# Editing a minibinder against a quercetin dioxygenase-like cupin

The target is a quercetin dioxygenase-like cupin family protein from Actinomycetes.

Target sequence: MPPLGRSALVLLACAAVLSRCAASPAPVATPTPAASPVPVAVEELGAGEQPDGVDVDVDGPTQVVFRRITLAPGAGTGEHCHAGQLVAVVEEGTFTHYAPTYPDGVHVYTAGQSIIEGSGYVHQGVNESDADVVLLVTYVIEEGQPLAQTDLALCDS

Starting binder sequence: MTEEQRRSLEELLEFLRRVAEEVRGDPDLSEAAEEMIEYGEAALETDDEEERSEYLLVLMRSAFPGFKGTDREFVIKYANKKLAVFIQ

Predicted structure:
Amino acid sequence: MPPLGRSALVLLACAAVLSRCAASPAPVATPTPAASPVPVAVEELGAGEQPDGVDVDVDGPTQVVFRRITLAPGAGTGEHCHAGQLVAVVEEGTFTHYAPTYPDGVHVYTAGQSIIEGSGYVHQGVNESDADVVLLVTYVIEEGQPLAQTDLALCDS
Amino acid sequence: MTEEQRRSLEELLEFLRRVAEEVRGDPDLSEAAEEMIEYGEAALETDDEEERSEYLLVLMRSAFPGFKGTDREFVIKYANKKLAVFIQ
Repeated sequence: MPPLGRSALVLLACAAVLSRCAASPAPVATPTPAASPVPVAVEELGAGEQPDGVDVDVDGPTQVVFRRITLAPGAGTGEHCHAGQLVAVVEEGTFTHYAPTYPDGVHVYTAGQSIIEGSGYVHQGVNESDADVVLLVTYVIEEGQPLAQTDLALCDS
Repeated sequence: MTEEQRRSLEELLEFLRRVAEEVRGDPDLSEAAEEMIEYGEAALETDDEEERSEYLLVLMRSAFPGFKGTDREFVIKYANKKLAVFIQ
């Protein structure tokens, strides 16, 4: 009677179920550091390109914040403005950005492209695709102001 | 969670409960609405910001396949609007 291996499989299944039931954040892809034979380690967090020059000029004092934002299909930022400037890179997916700075009011970004947002004007981004969007975002915002101003009366009209 | 975030999530849940009542005769729409409610309630109850973010991601992942292309596609946009305060 060969009941071998059944107990180990049950334990593994239970562990997997418990991991999902614990509602932990999705496991980060293995935290294995890059193997490097040099005395310095470098991790590139993201890179993107865009066709125009970039000026970032925010009167101080300022705060600088970095975020990784994941937008499930249908999710978005909502309409808002900034008391400062924002540079973002699309790490993954297709991101639809609505802003008055575009000739047609909208631009679609894909992975490897960068996004520049200026001060004051109302804009929003939406994941209108059926796959996740991941953004790497740098905020350069006036100290004491929210990263995003959602009271549109405080934005440019 | 800020007071504004809590209020916005509570408004979303109230809306979703009305949607669930209205779509009770459609098993696919009912399942989508009920899943969104489940994860929204979990997001409201947790004190862990990472856990809340995951619940809200799952909420939106339930919304899109459930309502996209239906007469109730506006549910996706309403959820987007109410959850935007969590992204800032």

All structures and binding changes here are computed predictions, not experimental observations.

## Mutant 1

Q: The binder's Arg7 (helix 1) and Val85 (helix 4) make no lasting target contact. What do Arg7→Glu and Val85→Pro do?

A: They are predicted to diminish binding, so the starting design remains the incumbent, the best so far. Neither new residue engages the target, and binder Ala84 loses target Thr77. Proline may distort helix 4.

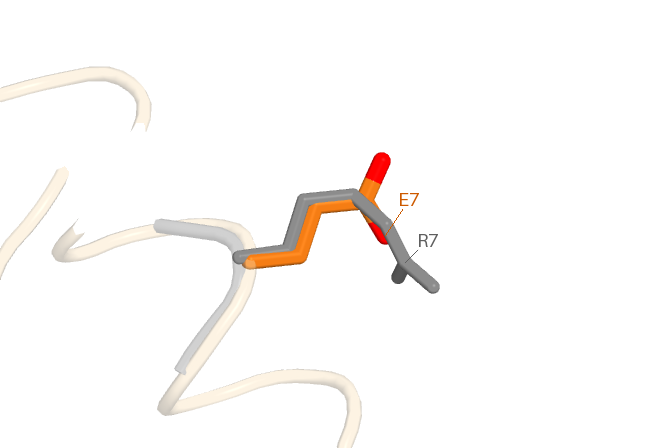
Arg7→Glu, with no target residue near enough to draw; close-ups show old side chains gray, new ones orange and target residues blue. Dashes in these pictures mark polar contacts in a single prediction; a bond that most other predictions lack is treated as absent in the text.

## Mutant 2

Q: Binder Phe64 (helix 3) rests against the target's loop residues Pro73, Gly74, Ser129 and Asp130. On helix 4, Phe74 has no steady partner, Ala84 touches target Thr77, and Ile87 meets target Ile69 and Thr77 while its backbone hydrogen-bonds to Arg67. What follows from Phe64→Tyr, Phe74→Tyr, Ala84→Leu and Ile87→Leu?

A: The set is computed to be favorable and becomes the incumbent. The pose shifts and binder Met60 loses target Gly74. Leu84 adds target Gly78, while the other edited positions keep their contacts. Leucine may cover more of the loop, though no edit is isolated.

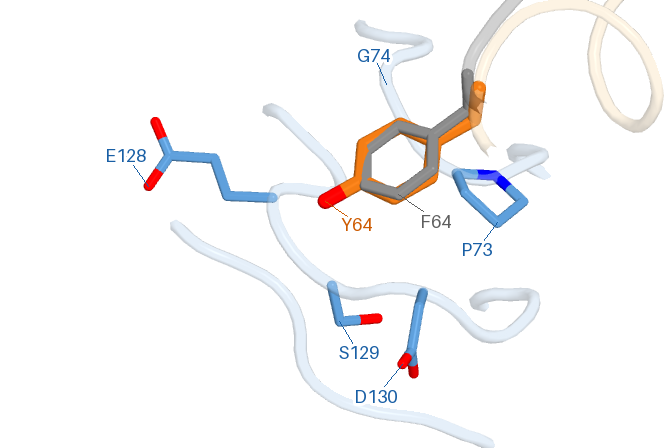
Phe64→Tyr beside target Pro73, Gly74, Ser129 and Asp130.

## Mutant 3

Q: Binder Tyr64 lies across target Pro73, Gly74, Ser129 and Asp130, and Leu84 covers Thr77 and Gly78. How do Tyr64→Lys and Leu84→Tyr fare?

A: They are predicted to diminish binding sharply, and no reliable complex emerges. Lysine may be a poor substitute for a flat ring, or tyrosine too bulky at 84.

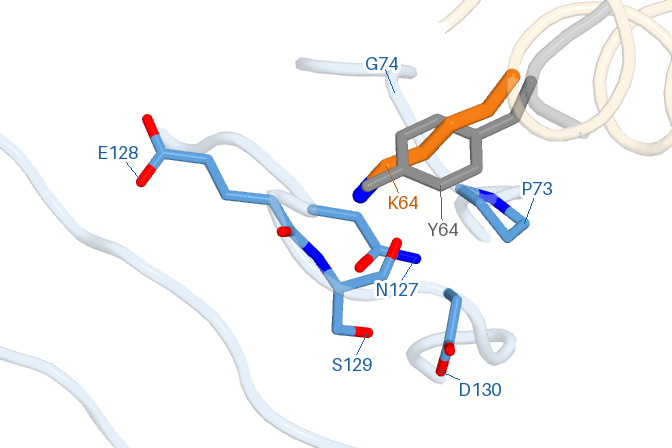
Tyr64→Lys overlaid on the incumbent's pose, near target Pro73, Gly74 and Asp130.

## Mutant 4

Q: Binder Met60, on helix 3, touches target Ala75. What if Met60→Val accompanies Tyr64→Asn at the Pro73 patch?

A: The pair is computed to be strongly unfavorable, with the binder's placement uncertain. Both shorter side chains may fall short of the loop.

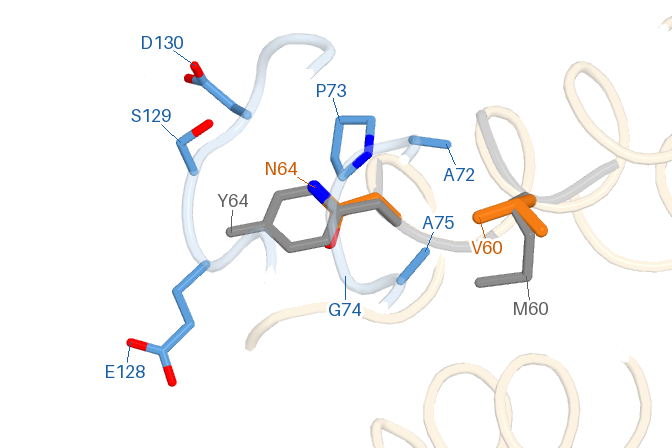
Tyr64→Asn and Met60→Val overlaid on the incumbent's pose, near target Pro73, Gly74 and Ala75.

## Mutant 5

Q: Binder Ile76 (helix 4) shares target Gly74 with Tyr64. What comes of Tyr64→Phe and Ile76→Val?

A: These edits are predicted to diminish binding. Val76 keeps Gly74, while Phe64 drops only target Ser129. The missing hydroxyl or methyl group could matter, although Phe64 did reach Ser129 in the starting design.

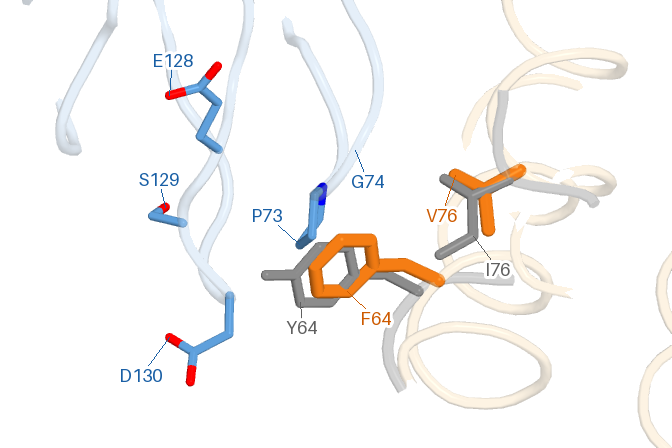
Tyr64→Phe and Ile76→Val near target Pro73, Gly74 and Ser129.

## Mutant 6

Q: Binder Leu87 sits against target Ile69 and Thr77, its backbone bonded to Arg67. How does Leu87→Phe do with Tyr64→Asp at the Pro73 patch?

A: The result is computed to be very unfavorable. In a shifted pose, Asp64 retains only target Pro73 and Phe87 only the backbone bond. Target Asp130 may repel the aspartate, and the ring may not fit leucine's space.

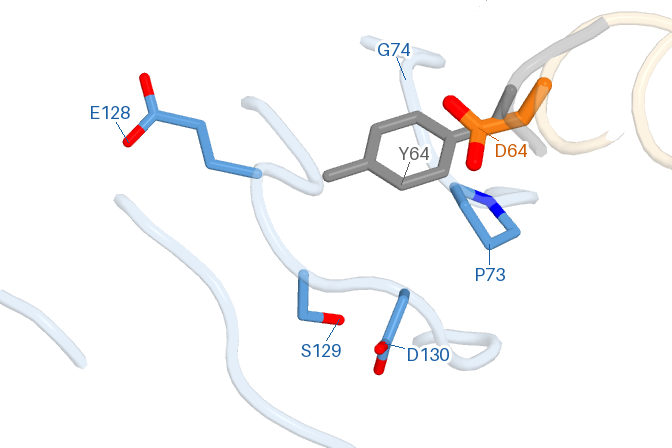
Tyr64→Asp near target Pro73, Ser129 and Asp130.

## Mutant 7

Q: Binder Arg61 (helix 3) forms a salt bridge with target Asp132, and Asn80 (helix 4) touches target Ala75 and Gly76, hydrogen-bonding to the latter's backbone. Met60 meets Ala75, and Leu87 the Ile69 patch. What about Met60→Asn, Arg61→Asn, Asn80→Phe and Leu87→Tyr?

A: Together they are predicted to diminish binding greatly. No dependable pose results, but Asn61 cannot form a salt bridge, nor Phe80 a side-chain hydrogen bond, and either loss could contribute.

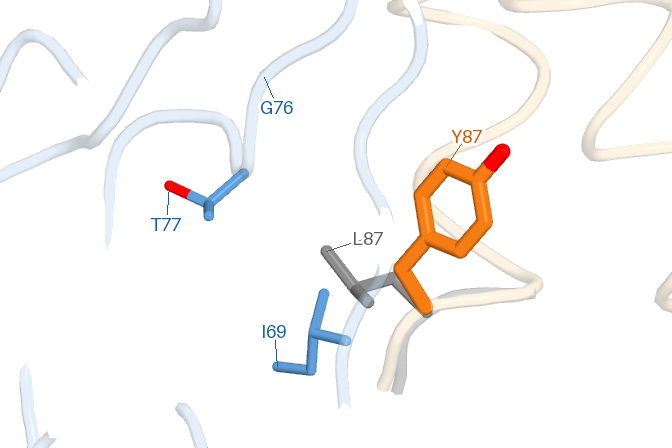
Leu87→Tyr overlaid on the incumbent's pose, near target Ile69, Gly76 and Thr77.

## Mutant 8

Q: Binder Ser53 and Val58 (helix 3) lack steady partners, while Tyr64 covers the target's Pro73 patch and Leu84 its Thr77 and Gly78. What do Ser53→Ala, Val58→Asp, Tyr64→Lys and Leu84→Phe bring?

A: They are computed to be highly unfavorable. Lys64 keeps target Pro73, forms a salt bridge with Asp130 and hydrogen-bonds to the backbones of Glu128 and Ser129, but loses Gly74. Phe84 keeps leucine's partners, and Ala53 and Asp58 gain none. The pose shifts, and binder Leu87 loses target Ile69. The new polar bonds apparently cannot repay the lost packing.

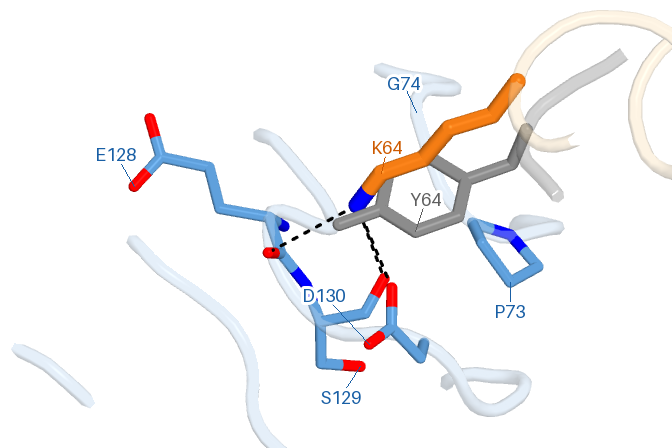
Tyr64→Lys near target Pro73, Glu128, Ser129 and Asp130.

## Mutant 9

Q: Binder Leu87 and the terminal Gln88 both make backbone hydrogen bonds with target Arg67, and Leu87 also contacts Ile69 and Thr77. Do Leu87→Tyr and Gln88→Asp help?

A: They are predicted to diminish binding substantially. The pose moves, and although Asp88 forms a salt bridge with target Arg67, Tyr87 only grazes Arg67, Ala75 and Gly76. Losing leucine's fit probably outweighs the charge pair.

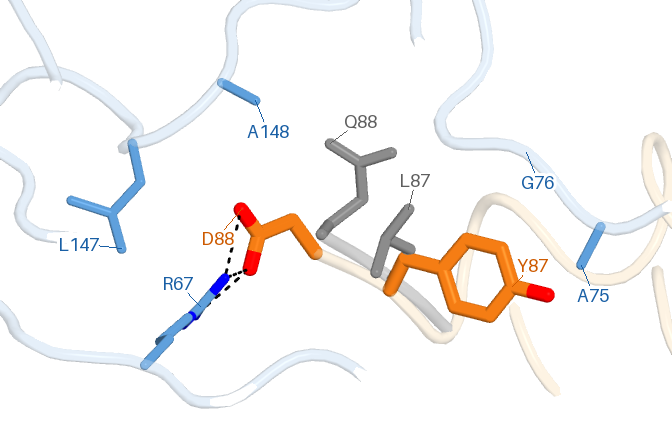
Leu87→Tyr and Gln88→Asp near target Arg67, Ala75 and Gly76, with the earlier binder overlaid on the new pose.

## Mutant 10

Q: With binder Met60 on target Ala75 and Leu87 on Ile69 and Thr77, what is the effect of Met60→Thr and Leu87→Glu?

A: It is computed to be severely unfavorable, leaving no trustworthy pose. Burying a charge beside target Ile69 is likely costly, and threonine lacks methionine's reach.

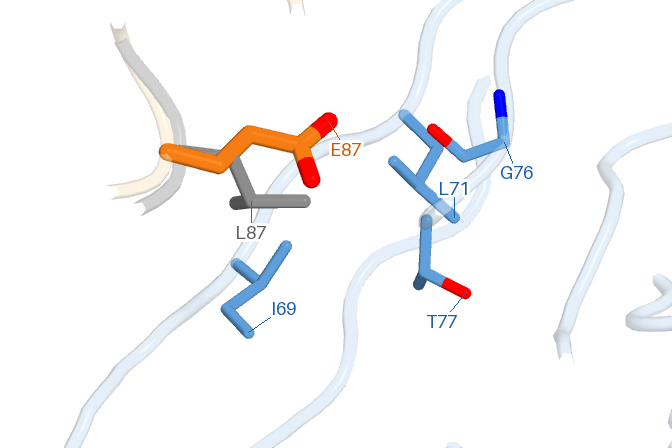
Leu87→Glu overlaid on the incumbent's pose, near target Ile69 and Thr77.

## Mutant 11

Q: Binder Arg61 pairs with target Asp132, Tyr64 and Ile76 share Gly74, and Gln88 bonds to Arg67. How do Arg61→Tyr, Tyr64→Met, Ile76→Val and Gln88→Asp turn out?

A: The combination is predicted to diminish binding steeply, and its docking is unresolved. Removing both the charge at 61 and the ring at 64 may loosen helix 3's hold.

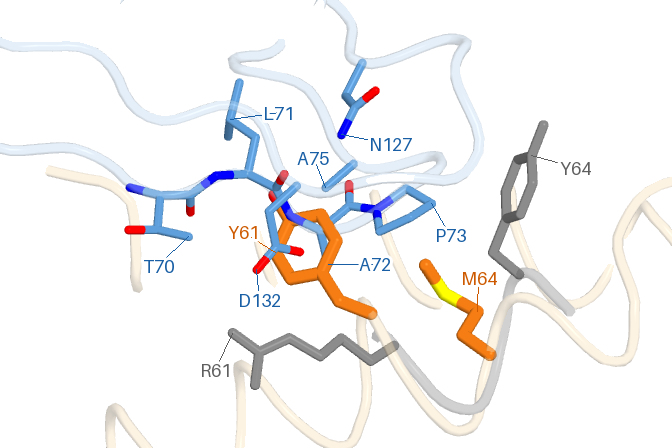
Tyr64→Met and Arg61→Tyr overlaid on the incumbent's pose, near target Pro73 and Asp132.

## Mutant 12

Q: Neither binder Asp28 (helix 2) nor Pro65 (helix 3) has a stable target contact. Do Asp28→Glu and Pro65→Arg matter?

A: They are predicted to boost binding, giving a new incumbent. Neither gains a partner, and binder Leu57 loses a contact with target Ala72, so contacts do not explain the gain. Both new residues generally suit helices better, which might steady the fold.

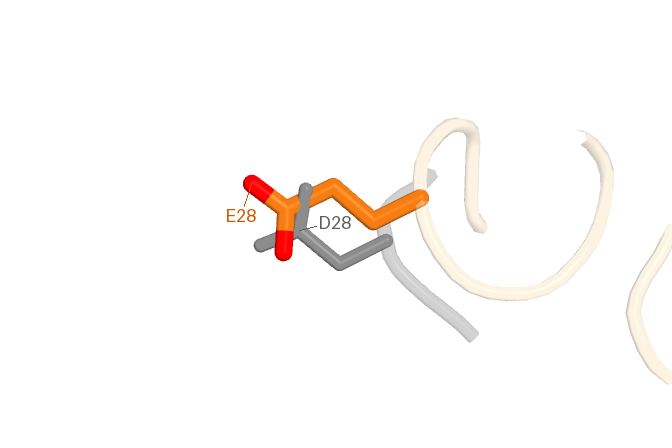
Asp28→Glu, with no target residue near enough to draw.

## Mutant 13

Q: Binder Tyr64 now touches target Pro73, Gly74 and Asp130, with Leu84 still on Thr77 and Gly78. What happens with Tyr64→Leu and Leu84→Tyr?

A: This pair is computed to be markedly unfavorable, with no convincing pose. Nonpolar character alone may not suffice at 64, but Tyr84 could equally be responsible.

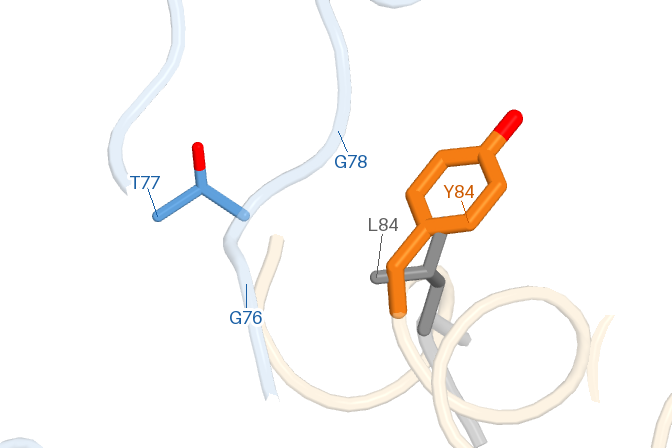
Leu84→Tyr near target Gly76, Thr77 and Gly78.

## Mutant 14

Q: Binder Val58 has no regular partner, and Gln88 now leans on target Thr150. What do Val58→Asp and Gln88→Tyr yield?

A: The edits are predicted to boost binding, and this mutant becomes the incumbent. Tyr88 nestles against target Thr77, Ala148 and Thr150, hydrogen-bonding to His80 and the Thr77 backbone. Asp58 gains no contact, so the hydroxyl-bearing ring is the likelier cause, though it is not tested alone.

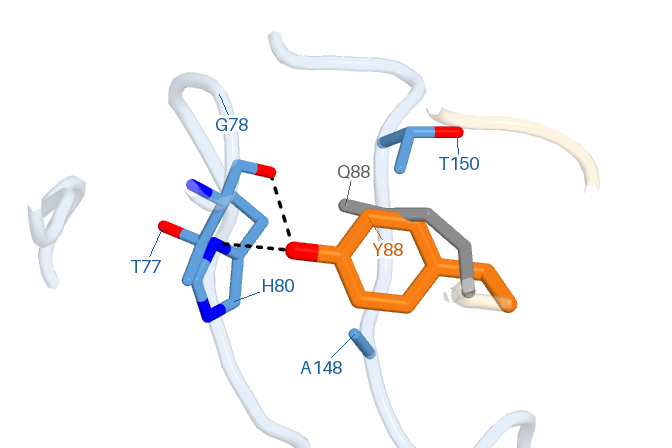
Gln88→Tyr among target Thr77, His80, Ala148 and Thr150.

## Mutant 15

Q: Binder Leu57 (helix 3) touches target Thr70, Met60 touches Ala75, and Ile76 touches Gly74. Tyr64 covers the Pro73 patch and hydrogen-bonds to target Ser129's backbone. What results from Leu57→Ile, Met60→Lys, Tyr64→Met and Ile76→Leu?

A: They are computed to be deeply unfavorable, so the incumbent stays. The binder cannot be placed reliably. A charge beside target Ala75 and the loss of tyrosine's ring and hydroxyl are plausible causes.

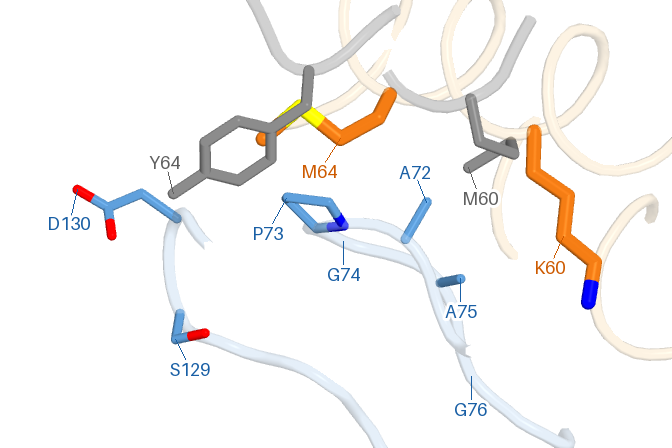
Tyr64→Met and Met60→Lys near target Pro73, Gly74, Ala75 and Ser129.

## The resulting design

Mutant 14 is best overall, with a confidently modelled interface and far better predicted binding than the start. It carries Asp28→Glu, Val58→Asp, Phe64→Tyr, Pro65→Arg, Phe74→Tyr, Ala84→Leu, Ile87→Leu and Gln88→Tyr.

Final binder sequence: MTEEQRRSLEELLEFLRRVAEEVRGDPELSEAAEEMIEYGEAALETDDEEERSEYLLDLMRSAYRGFKGTDREYVIKYANKKLLVFLY

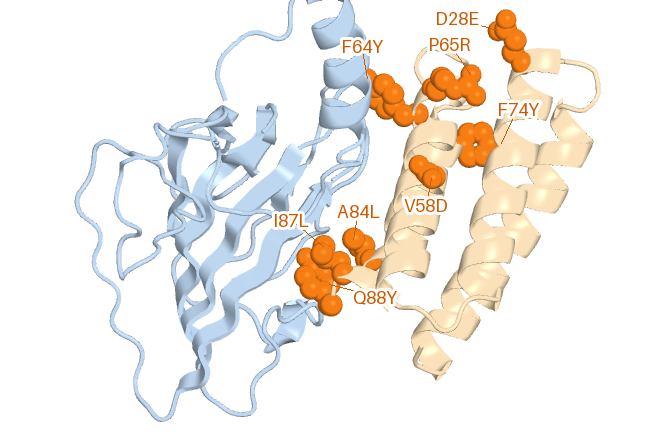
The final complex, with the target pale blue, the binder pale orange and side chains that differ from the start as orange spheres.

## What this target wants

The predictions favor nonpolar cover along the target's Ile69 to Gly78 stretch: binder Leu57 on Thr70, Met60 on Ala75, Ile76 on Gly74, Leu84 on Thr77 and Gly78, and Leu87 on Ile69 and Thr77. They also favor tyrosines at binder positions 64 and 88, where each combines packing with hydrogen bonding. Further polar anchors are binder Arg61 to target Asp132, Asn80 to the Gly76 backbone, and Leu87's backbone to Arg67.

Since edits always came in groups, the warnings are tentative. The predictions argue against nonaromatic residues at binder position 64, short or charged ones at 60, rings at 84, rings or negative charge at 87, proline at 85, and trading close packing for a new salt bridge.